The target was a resolvase/invertase-type recombinase catalytic domain-containing protein from an unclassified Streptomyces.

Target sequence: MKPIYGYLRLLPGLDATTERRLIHQLADFAGAEGFTLTEVFVEQRWQHLTALTALTQRCQADGVNNIVVPSPEHLSTMPELCTLAQQDLQGAIGGVVWIAGNTTTQESPCSLTIPQDGGHP

Starting nanobody, numbered sequentially along the chain: EVQLQESGGGLVQAGGSLRLSCAASGRIPDDYFIGWFRQAPGKEREFVAEILRGGGLTYYADSVKGRFTISRDNAKNTVYLQMNSLKPEDTAVYYCAAYSTSDDSDDYWGQGTQVTVSS

Here is the predicted structure of the unmutated complex.
């Protein structure tokens, strides 16, 4: 299976429950598309690029040519710049930046629930 | 069929360390997480940490980041939770679970191991 790294920003209004749900969405995308997801880089300060820079350097060092994000706003909070940001990142890693929210796997959200409330995907 | 068995719980002083083990009987698919959850008396069970079987991606609850480390030994089919800098509020029954990333596949749960952190 091909390696892939994930990327997300803690956009305004996200809490820990939402962050974990997004990470599960990325893991679900990777499983469905035949990728091995080993790390998700999280931009803790959503207006910064520290985690994105680290991710790009890691992709170049490890020969990883695939990145996945949950939805376009993680690439740029300005909608008109999302395509440019995607293209720039693809150029930097020599590969593909995937958007997990465009897949058809939405019927299987994060499947873990607290056991006393019942479990189910 | 997968069965999970926790071990390594016990009584420890605040500031101390414990390592929990979760041994699995049977094959866990690569698209499953193995995670740790805990339940203190009178409280709801809460997420602690998880590791993705196939790639080793880890994720932690904010309350344990920097203090707890989840890891795996695939040769022993075992997941570990290293708990450092323990606090009285970490006192709980700790459960191991295996669950799918995306669908309504079966979840598997261990029976739990008690961790008690004294003053």
């Amino acid at each position: 299976m091909k390696p892939i790294y994930g990327y997300l920003r803690l956009l305004p209004g996200l809490d820990a429950t939402t962050e974990r749900r997004l990470i599960h969405q990325l893991a679900d995308f990777a499983g469905a598309e035949g990728f091995t997801l080993t790390e998700v880089f999280v931009e803790q300060r959503w207006q910064h690029l520290t985690a994105l820079t680290a991710l790009t350097q890691r992709c170049q060092a490890d020969g990883v040519n695939n990145i996945v994000v949950p939805s376009p706003e993680h690439l740029s909070t300005m909608p008109e710049l999302c395509t440019l940001a995607q293209q720039d990142l693809q150029g930097a890693i020599g590969g593909v930046v995937w958007i997990a929210g465009n897949t058809t796997t939405q019927e299987s959200p994060c499947s873990l629930t607290i056991p006393q409330d019942g479990g189910h995907p | 069929e997968v069965q999970l068995q926790e071990s390594g719980g016990g009584l420890v002083q605040a500031g101390g360390s414990l390592r929990l083990s979760c041994a699995a009987s049977g094959r866990i698919p690569d698209d499953y997480f193995i995670g740790w959850f805990r339940q203190a008396p009178g409280k709801e069970r809460e997420f602690v940490a998880e590791i993705l079987r196939g790639g080793g991606l880890t994720y932690y609850a904010d309350s344990v980041k920097g203090r707890f480390t989840i890891s795996r030994d695939n040769a022993k089919n075992t997941v570990y939770l290293q708990m450092n800098s323990l606090k009285p509020e970490d006192t709980a029954v700790y459960y191991c679970a295996a669950y799918s990333t995306s669908d309504d596949s079966d979840d598997y749960w261990g029976q739990g191991t008690q961790v008690t952190v004294s003053s």

All structures and binding effects described here were computed, and none was measured in an experiment.

## Candidate 1

Gly55Glu in CDR2 and Ser100Arg in CDR3 gave a nanobody predicted to bind far more weakly than the starting design, the first reference. Gly55 had grazed the target's Thr36, Leu37 and Thr38, while Ser100 had no lasting contact. A long, charged side chain may have fitted poorly at 55, but no reliable complex emerged to show which substitution was responsible.

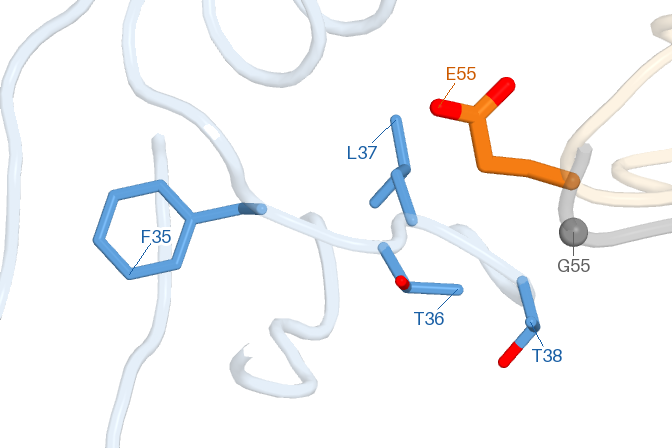
Gly55Glu beside target residues Phe35 to Thr38, with the old side chain in gray, the new one in orange and the target's residues in blue. Throughout, dashed lines are the polar contacts of just the one model drawn; a bond that most other predictions lack is treated as absent in the text.

## Candidate 2

With Phe33Leu, Leu57Met, Thr101Gly and Asp103Glu, predicted binding was much weaker than for the reference. Phe33 in CDR1 had rested against the target's helix at His24 and Ala27, Thr101 against Ala27 and Asp28, and Leu57 along Leu37 to Val40. Asp103 had only brushed the target's His120. The candidate could not be placed with confidence, perhaps because three packing side chains had been shrunk or reshaped at once.

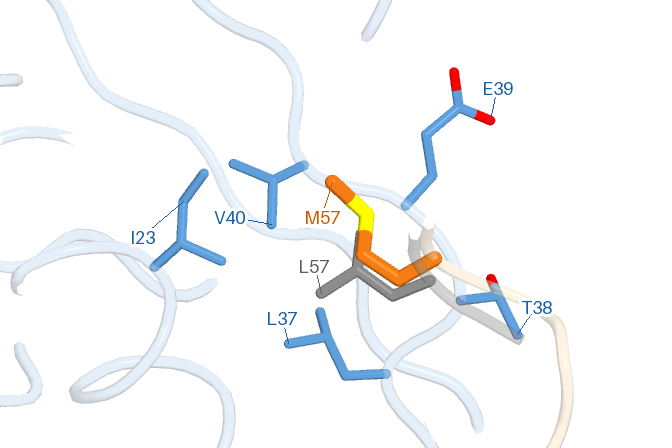
Leu57Met overlaid on the reference pose, with target residues Ile23 and Leu37 to Val40.

## Candidate 3

The CDR3 pair Tyr99Arg and Ser105Ala was predicted to bind far more weakly. Tyr99 had lightly touched the target's Arg20 and His24, and its replacement put a positive charge close to that of Arg20. Repulsion was the likeliest explanation, since position 105 made no stable contact in either form. The nanobody shifted and its Tyr59 gained a hydrogen bond to the target's Glu19, which evidently did not compensate.

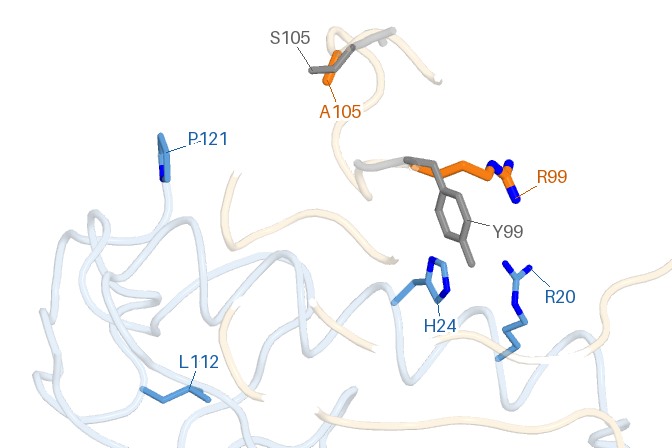
Tyr99Arg and Ser105Ala, shown with the target's Arg20, His24, Leu112 and Pro121.

## Candidate 4

Ile34Val in CDR1 and Asp104Glu in CDR3 produced a candidate predicted to bind more tightly. Neither position held a steady contact with the target before or after, so their contacts did not explain the gain. The pose did shift, and an indirect effect on how the loops sat was possible. Both substitutions were carried forward in the new reference.

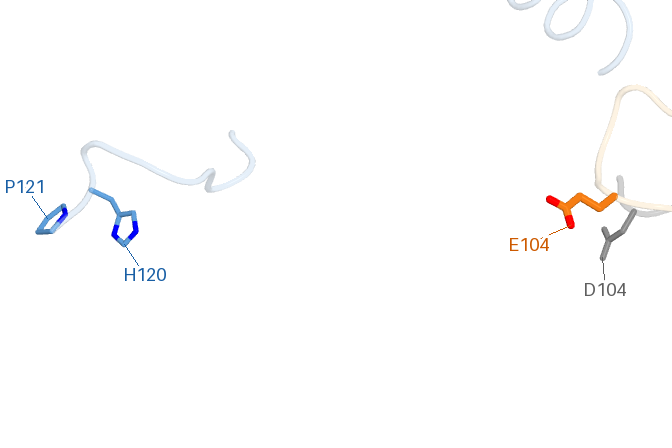
Asp104Glu, shown with the target's His120 and Pro121.

## Candidate 5

Combining Asp31Thr, Phe33Met, Leu57Phe and Asp107Ala led to weaker predicted binding than the new reference. Met33 only skimmed the target's His24 and Ala27, where the flat ring of Phe33 had packed. Phe57 gave up the leucine's contact with target Leu37, kept Thr38 to Val40 and reached Ile23. Positions 31 and 107 stayed out of steady contact, while the nanobody's Glu104 formed a salt bridge with the target's Arg20. Losing the ring at 33 plausibly outweighed these gains, though it was not tested alone.

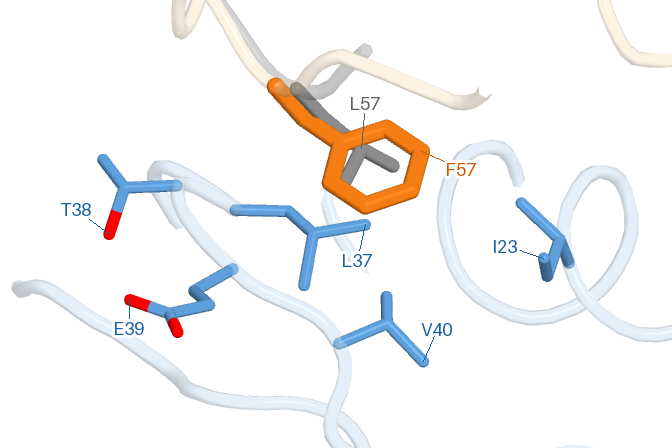
Leu57Phe among the target's Ile23 and Leu37 to Val40.

## Candidate 6

Four CDR2 substitutions, Glu50Tyr, Gly54Tyr, Gly55Ser and Tyr59Arg, left the nanobody predicted to bind much more weakly. Glu50 had formed a salt bridge with the target's Arg20 and a hydrogen bond to His24, and Tyr59 had lain against Glu19, Arg20 and Ile23. Both glycines had sat at the edge of the target's Thr36 and Leu37. There was no dependable pose to inspect, but removing Arg20's acidic partner while adding a positive charge nearby was a plausible cause.

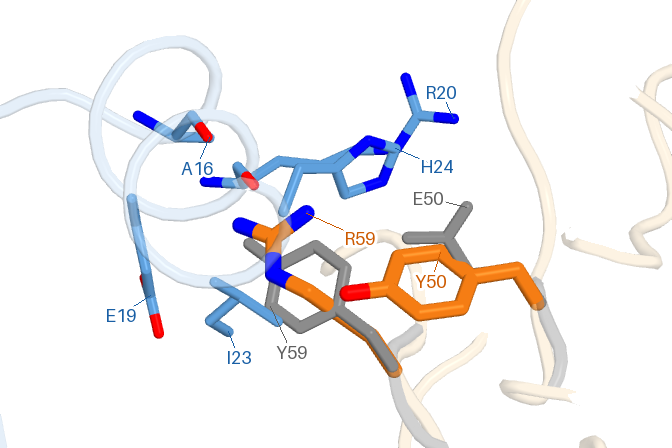
Tyr59Arg and Glu50Tyr overlaid on the reference pose, with the target's Ala16, Glu19, Arg20, Ile23 and His24.

## Candidate 7

Phe33Ser with Leu57Asn brought a large drop in predicted binding. In the reference, Phe33 covered the target's His24 and Ala27, and Leu57 covered Leu37 to Val40. Serine and asparagine offer little nonpolar surface, so the pair probably weakened both packing patches together. No convincing bound arrangement was found.

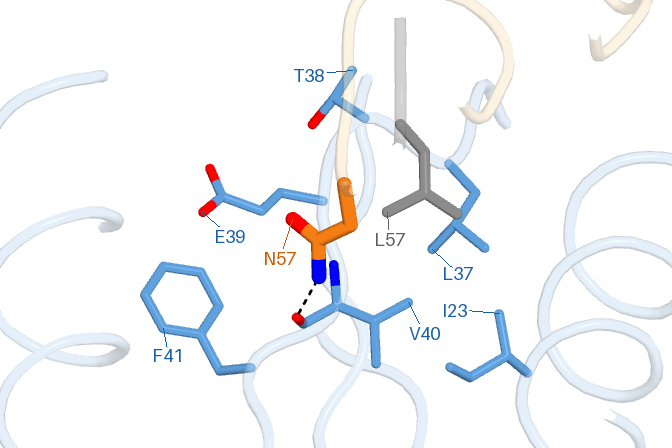
Leu57Asn beside the target's Ile23 and Leu37 to Phe41.

## Candidate 8

The nanobody carrying Leu52Met, Gly55Leu, Tyr99Phe and Ser102Arg was predicted to bind far more weakly. Leu52 had packed against the target's Ala27 and Tyr99 had hydrogen-bonded to Arg20, while Gly55 and Ser102 had just brushed Thr36 to Thr38 and Asp28, respectively. Phenylalanine lacks the hydroxyl of tyrosine, and leucine may have been too bulky at 55. Without a trustworthy pose, these effects could not be separated.

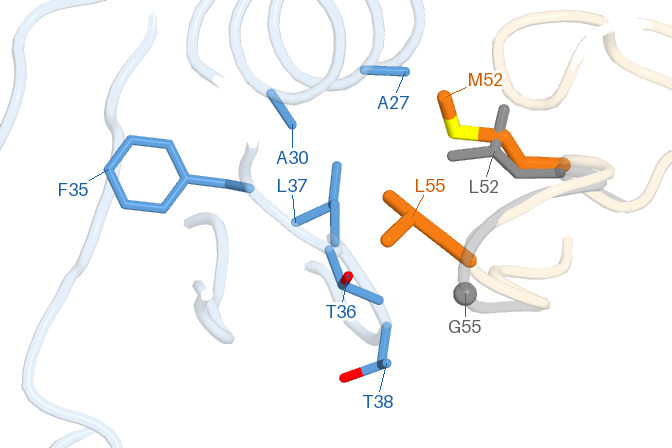
Gly55Leu and Leu52Met overlaid on the reference pose, with the target's Ala27, Ala30 and Phe35 to Thr38.

## Candidate 9

Val34Ile, Thr101Trp, Asp103Tyr and Asp107Gly together were also predicted to bind much more weakly. Of the four original residues, only Thr101 had a steady contact, against the target's Ala27 and Asp28. Putting a large indole so close to that helix may have disturbed the fit. The complex was too uncertain to confirm this, and the set also undid the earlier change at 34.

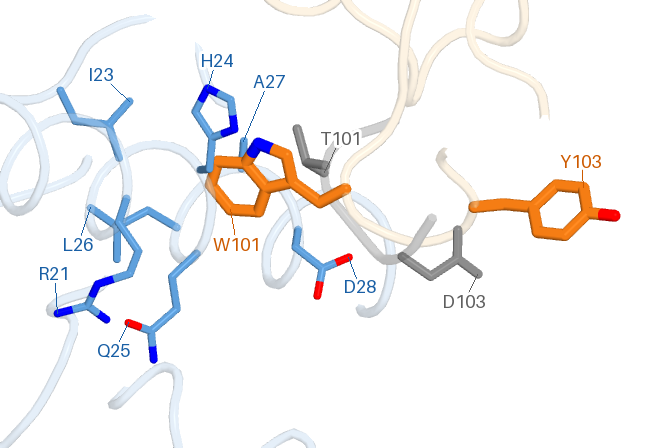
Thr101Trp and Asp103Tyr overlaid on the reference pose, with the target's Arg21 and Ile23 to Asp28.

## Candidate 10

Predicted binding fell sharply with Leu52Ala, Gly56Tyr, Tyr59Phe and Tyr99Phe. Alanine shortened a side chain that had met the target's Ala27, and tyrosine added bulk where Gly56 had grazed Thr38. Position 59 kept the kind of ring that had packed on target Glu19, Arg20 and Ile23, but position 99 again lost the hydroxyl suited to bonding with Arg20. Any of these could have contributed, and no reliable pose was available to distinguish them.

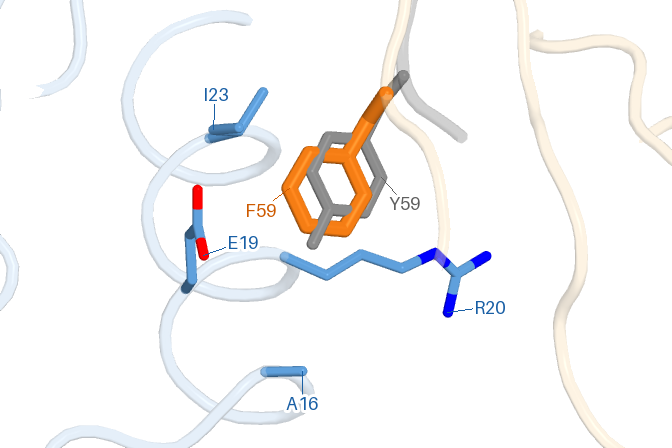
Tyr59Phe beside the target's Ala16, Glu19, Arg20 and Ile23.

## Candidate 11

Gly55Ser paired with Thr101Trp was predicted to bind far more weakly than the reference. Ser55 improved on the glycine's faint contacts, hydrogen-bonding to the backbone of the target's Leu37 and packing against Thr38. Trp101 kept the threonine's contact with target Asp28, but lost Ala27 and lay against Arg21 and His24 instead. The tryptophan was the stronger suspect, having also appeared in candidate 9. Touching more of the helix apparently did not mean fitting it better.

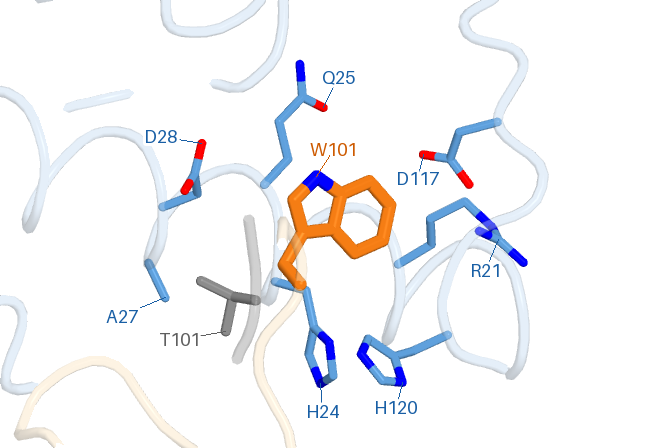
Thr101Trp with the target's Arg21, His24, Gln25, Ala27, Asp28, Asp117 and His120.

## Candidate 12

Gly55Met and Tyr59Gly made for much weaker predicted binding. Glycine at 59 removed the entire ring that had covered the target's Glu19, Arg20 and Ile23, and made the backbone more flexible. Methionine placed a long side chain where Gly55 had skirted target Thr36 to Thr38. The nanobody had no well-defined position on the target, and either change could have accounted for that.

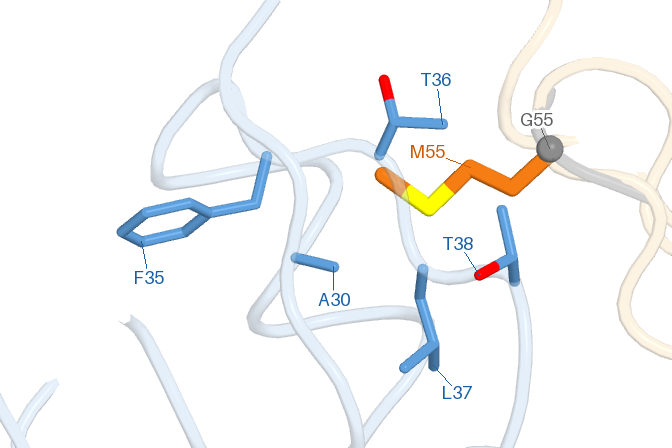
Gly55Met overlaid on the reference pose, with the target's Ala30 and Phe35 to Thr38.

## Candidate 13

With Gly55Ser, Leu57Phe, Thr101Ala and Asp107Ala, the nanobody was predicted to bind more tightly. Ser55 again replaced a glancing contact with a hydrogen bond to the target's Leu37 backbone and packing on Thr38. Phe57 traded Leu37 for Ile23 while retaining Thr38 to Val40, so its ring spanned the target's helix and neighboring strand. Ala101 kept the threonine's contacts with target Ala27 and Asp28 and added His24, suggesting that a small side chain let CDR3 settle against the helix.

Position 107 still made no steady contact, and the nanobody's Glu104 gained the salt bridge to target Arg20 seen in candidate 5. No substitution could take sole credit, but the reuse of Ser55, Phe57 and Ala107 pointed toward Trp101 as the problem in candidate 11, and Met33 or Thr31 in candidate 5. All four substitutions were kept in the new reference.

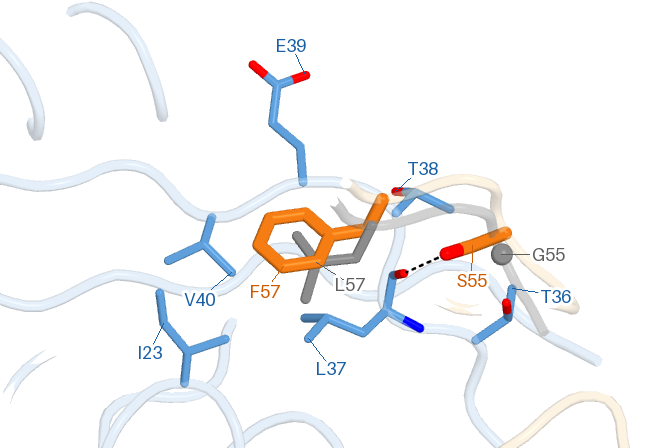
Leu57Phe and Gly55Ser with the target's Ile23 and Thr36 to Val40.

## Candidate 14

Gly54Ser, Ser55Arg, Phe57Arg and Ser102Asp gave far weaker predicted binding than this reference. The arginines replaced the serine bonded to the target's Leu37 backbone and the ring lying on Ile23 and Thr38 to Val40. Gly54 had only grazed target Thr36, and Asp102 put an acid where serine had brushed target Asp28. No credible pose resulted, which suggested that the target's nearby Glu39 was not enough to make this patch welcome long, positive side chains.

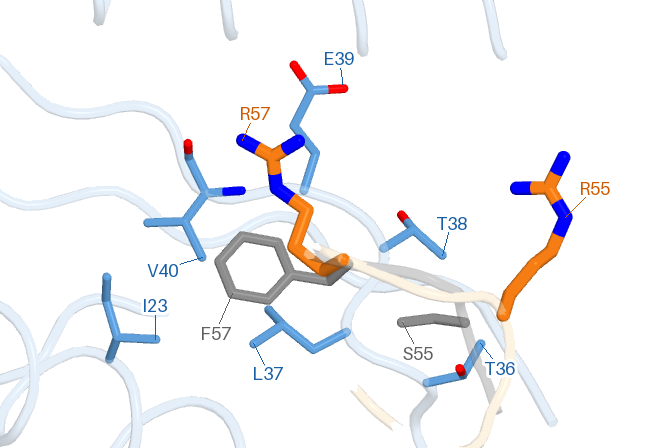
Phe57Arg and Ser55Arg overlaid on the reference pose, with the target's Ile23 and Thr36 to Val40.

## Candidate 15

The CDR3 substitutions Ser102Asn and Glu104Gln were predicted to weaken binding. Asn102 packed against the target's Asp28, which serine had hardly reached. Gln104 touched target His24 and still hydrogen-bonded to Arg20, but as a neutral amide it could not keep the salt bridge. Because glutamine and glutamate are so similar in shape, the lost charge was the likely cause, although Asn102 could not be excluded.

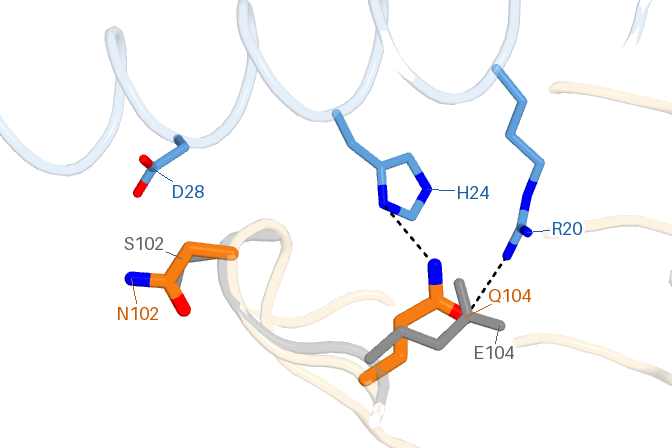
Glu104Gln and Ser102Asn with the target's Arg20, His24 and Asp28.

## Candidate 16

Tyr99Pro with Glu104Ile was predicted to bind much more weakly. Both new residues packed against the target's His24, but Tyr99's hydrogen bond and Glu104's salt bridge to Arg20 were gone. Elsewhere on the nanobody, Glu50 gained packing against Arg20 and Ala101 lost its contact with His24. Nonpolar contact seemed a poor exchange for two polar partners of the arginine, and proline may also have reshaped CDR3.

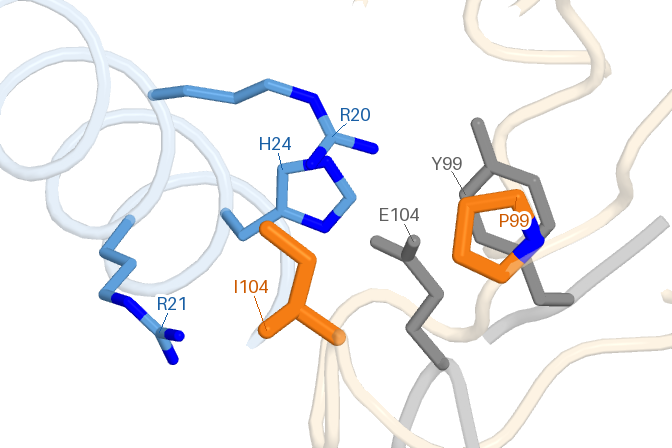
Tyr99Pro and Glu104Ile with the target's Arg20, Arg21 and His24.

## What the predictions favored

Candidate 13 was the best design overall, with a confidently modelled interface and tighter predicted binding than the start. It carried Ile34Val, Gly55Ser, Leu57Phe, Thr101Ala, Asp104Glu and Asp107Ala.

Final sequence: EVQLQESGGGLVQAGGSLRLSCAASGRIPDDYFVGWFRQAPGKEREFVAEILRGSGFTYYADSVKGRFTISRDNAKNTVYLQMNSLKPEDTAVYYCAAYSASDESDAYWGQGTQVTVSS

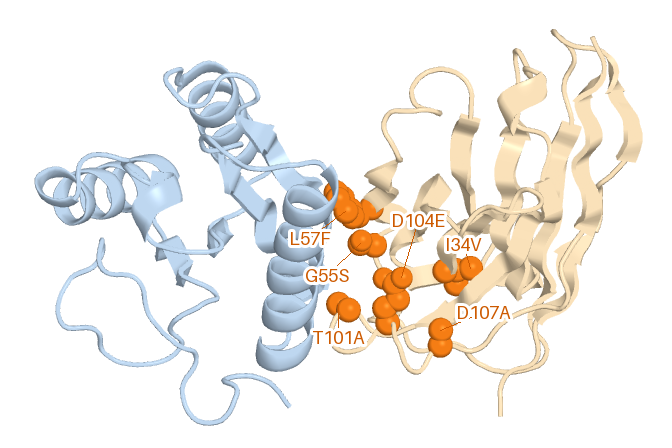
The whole final complex, with the target in pale blue, the nanobody in pale orange and the side chains that differ from the start as orange spheres.

The predictions favored surrounding the target's Arg20 with acidic and aromatic side chains. The nanobody's Glu50 and Glu104 formed salt bridges to it, Tyr99 supplied a hydrogen bond, and Tyr59 and the framework residue Phe47 packed against it. Glu50 also hydrogen-bonded to target His24, and Tyr59 to Glu19.

Further along the target's helix, at His24, Ala27 and Asp28, they favored an aromatic ring at nanobody position 33 and a small residue at 101. Beside the target's strand, the preferred combination was serine at 55, bonding to the Leu37 backbone, and phenylalanine at 57, reaching from Ile23 to Val40.

Since substitutions always came in groups, the features to avoid were inferences. They were positive charge near the target's Arg20, loss of its acidic or hydroxyl partners, removal of the nanobody's rings at 33 or 59, polar or charged residues at 57, long side chains at 55, and tryptophan at 101.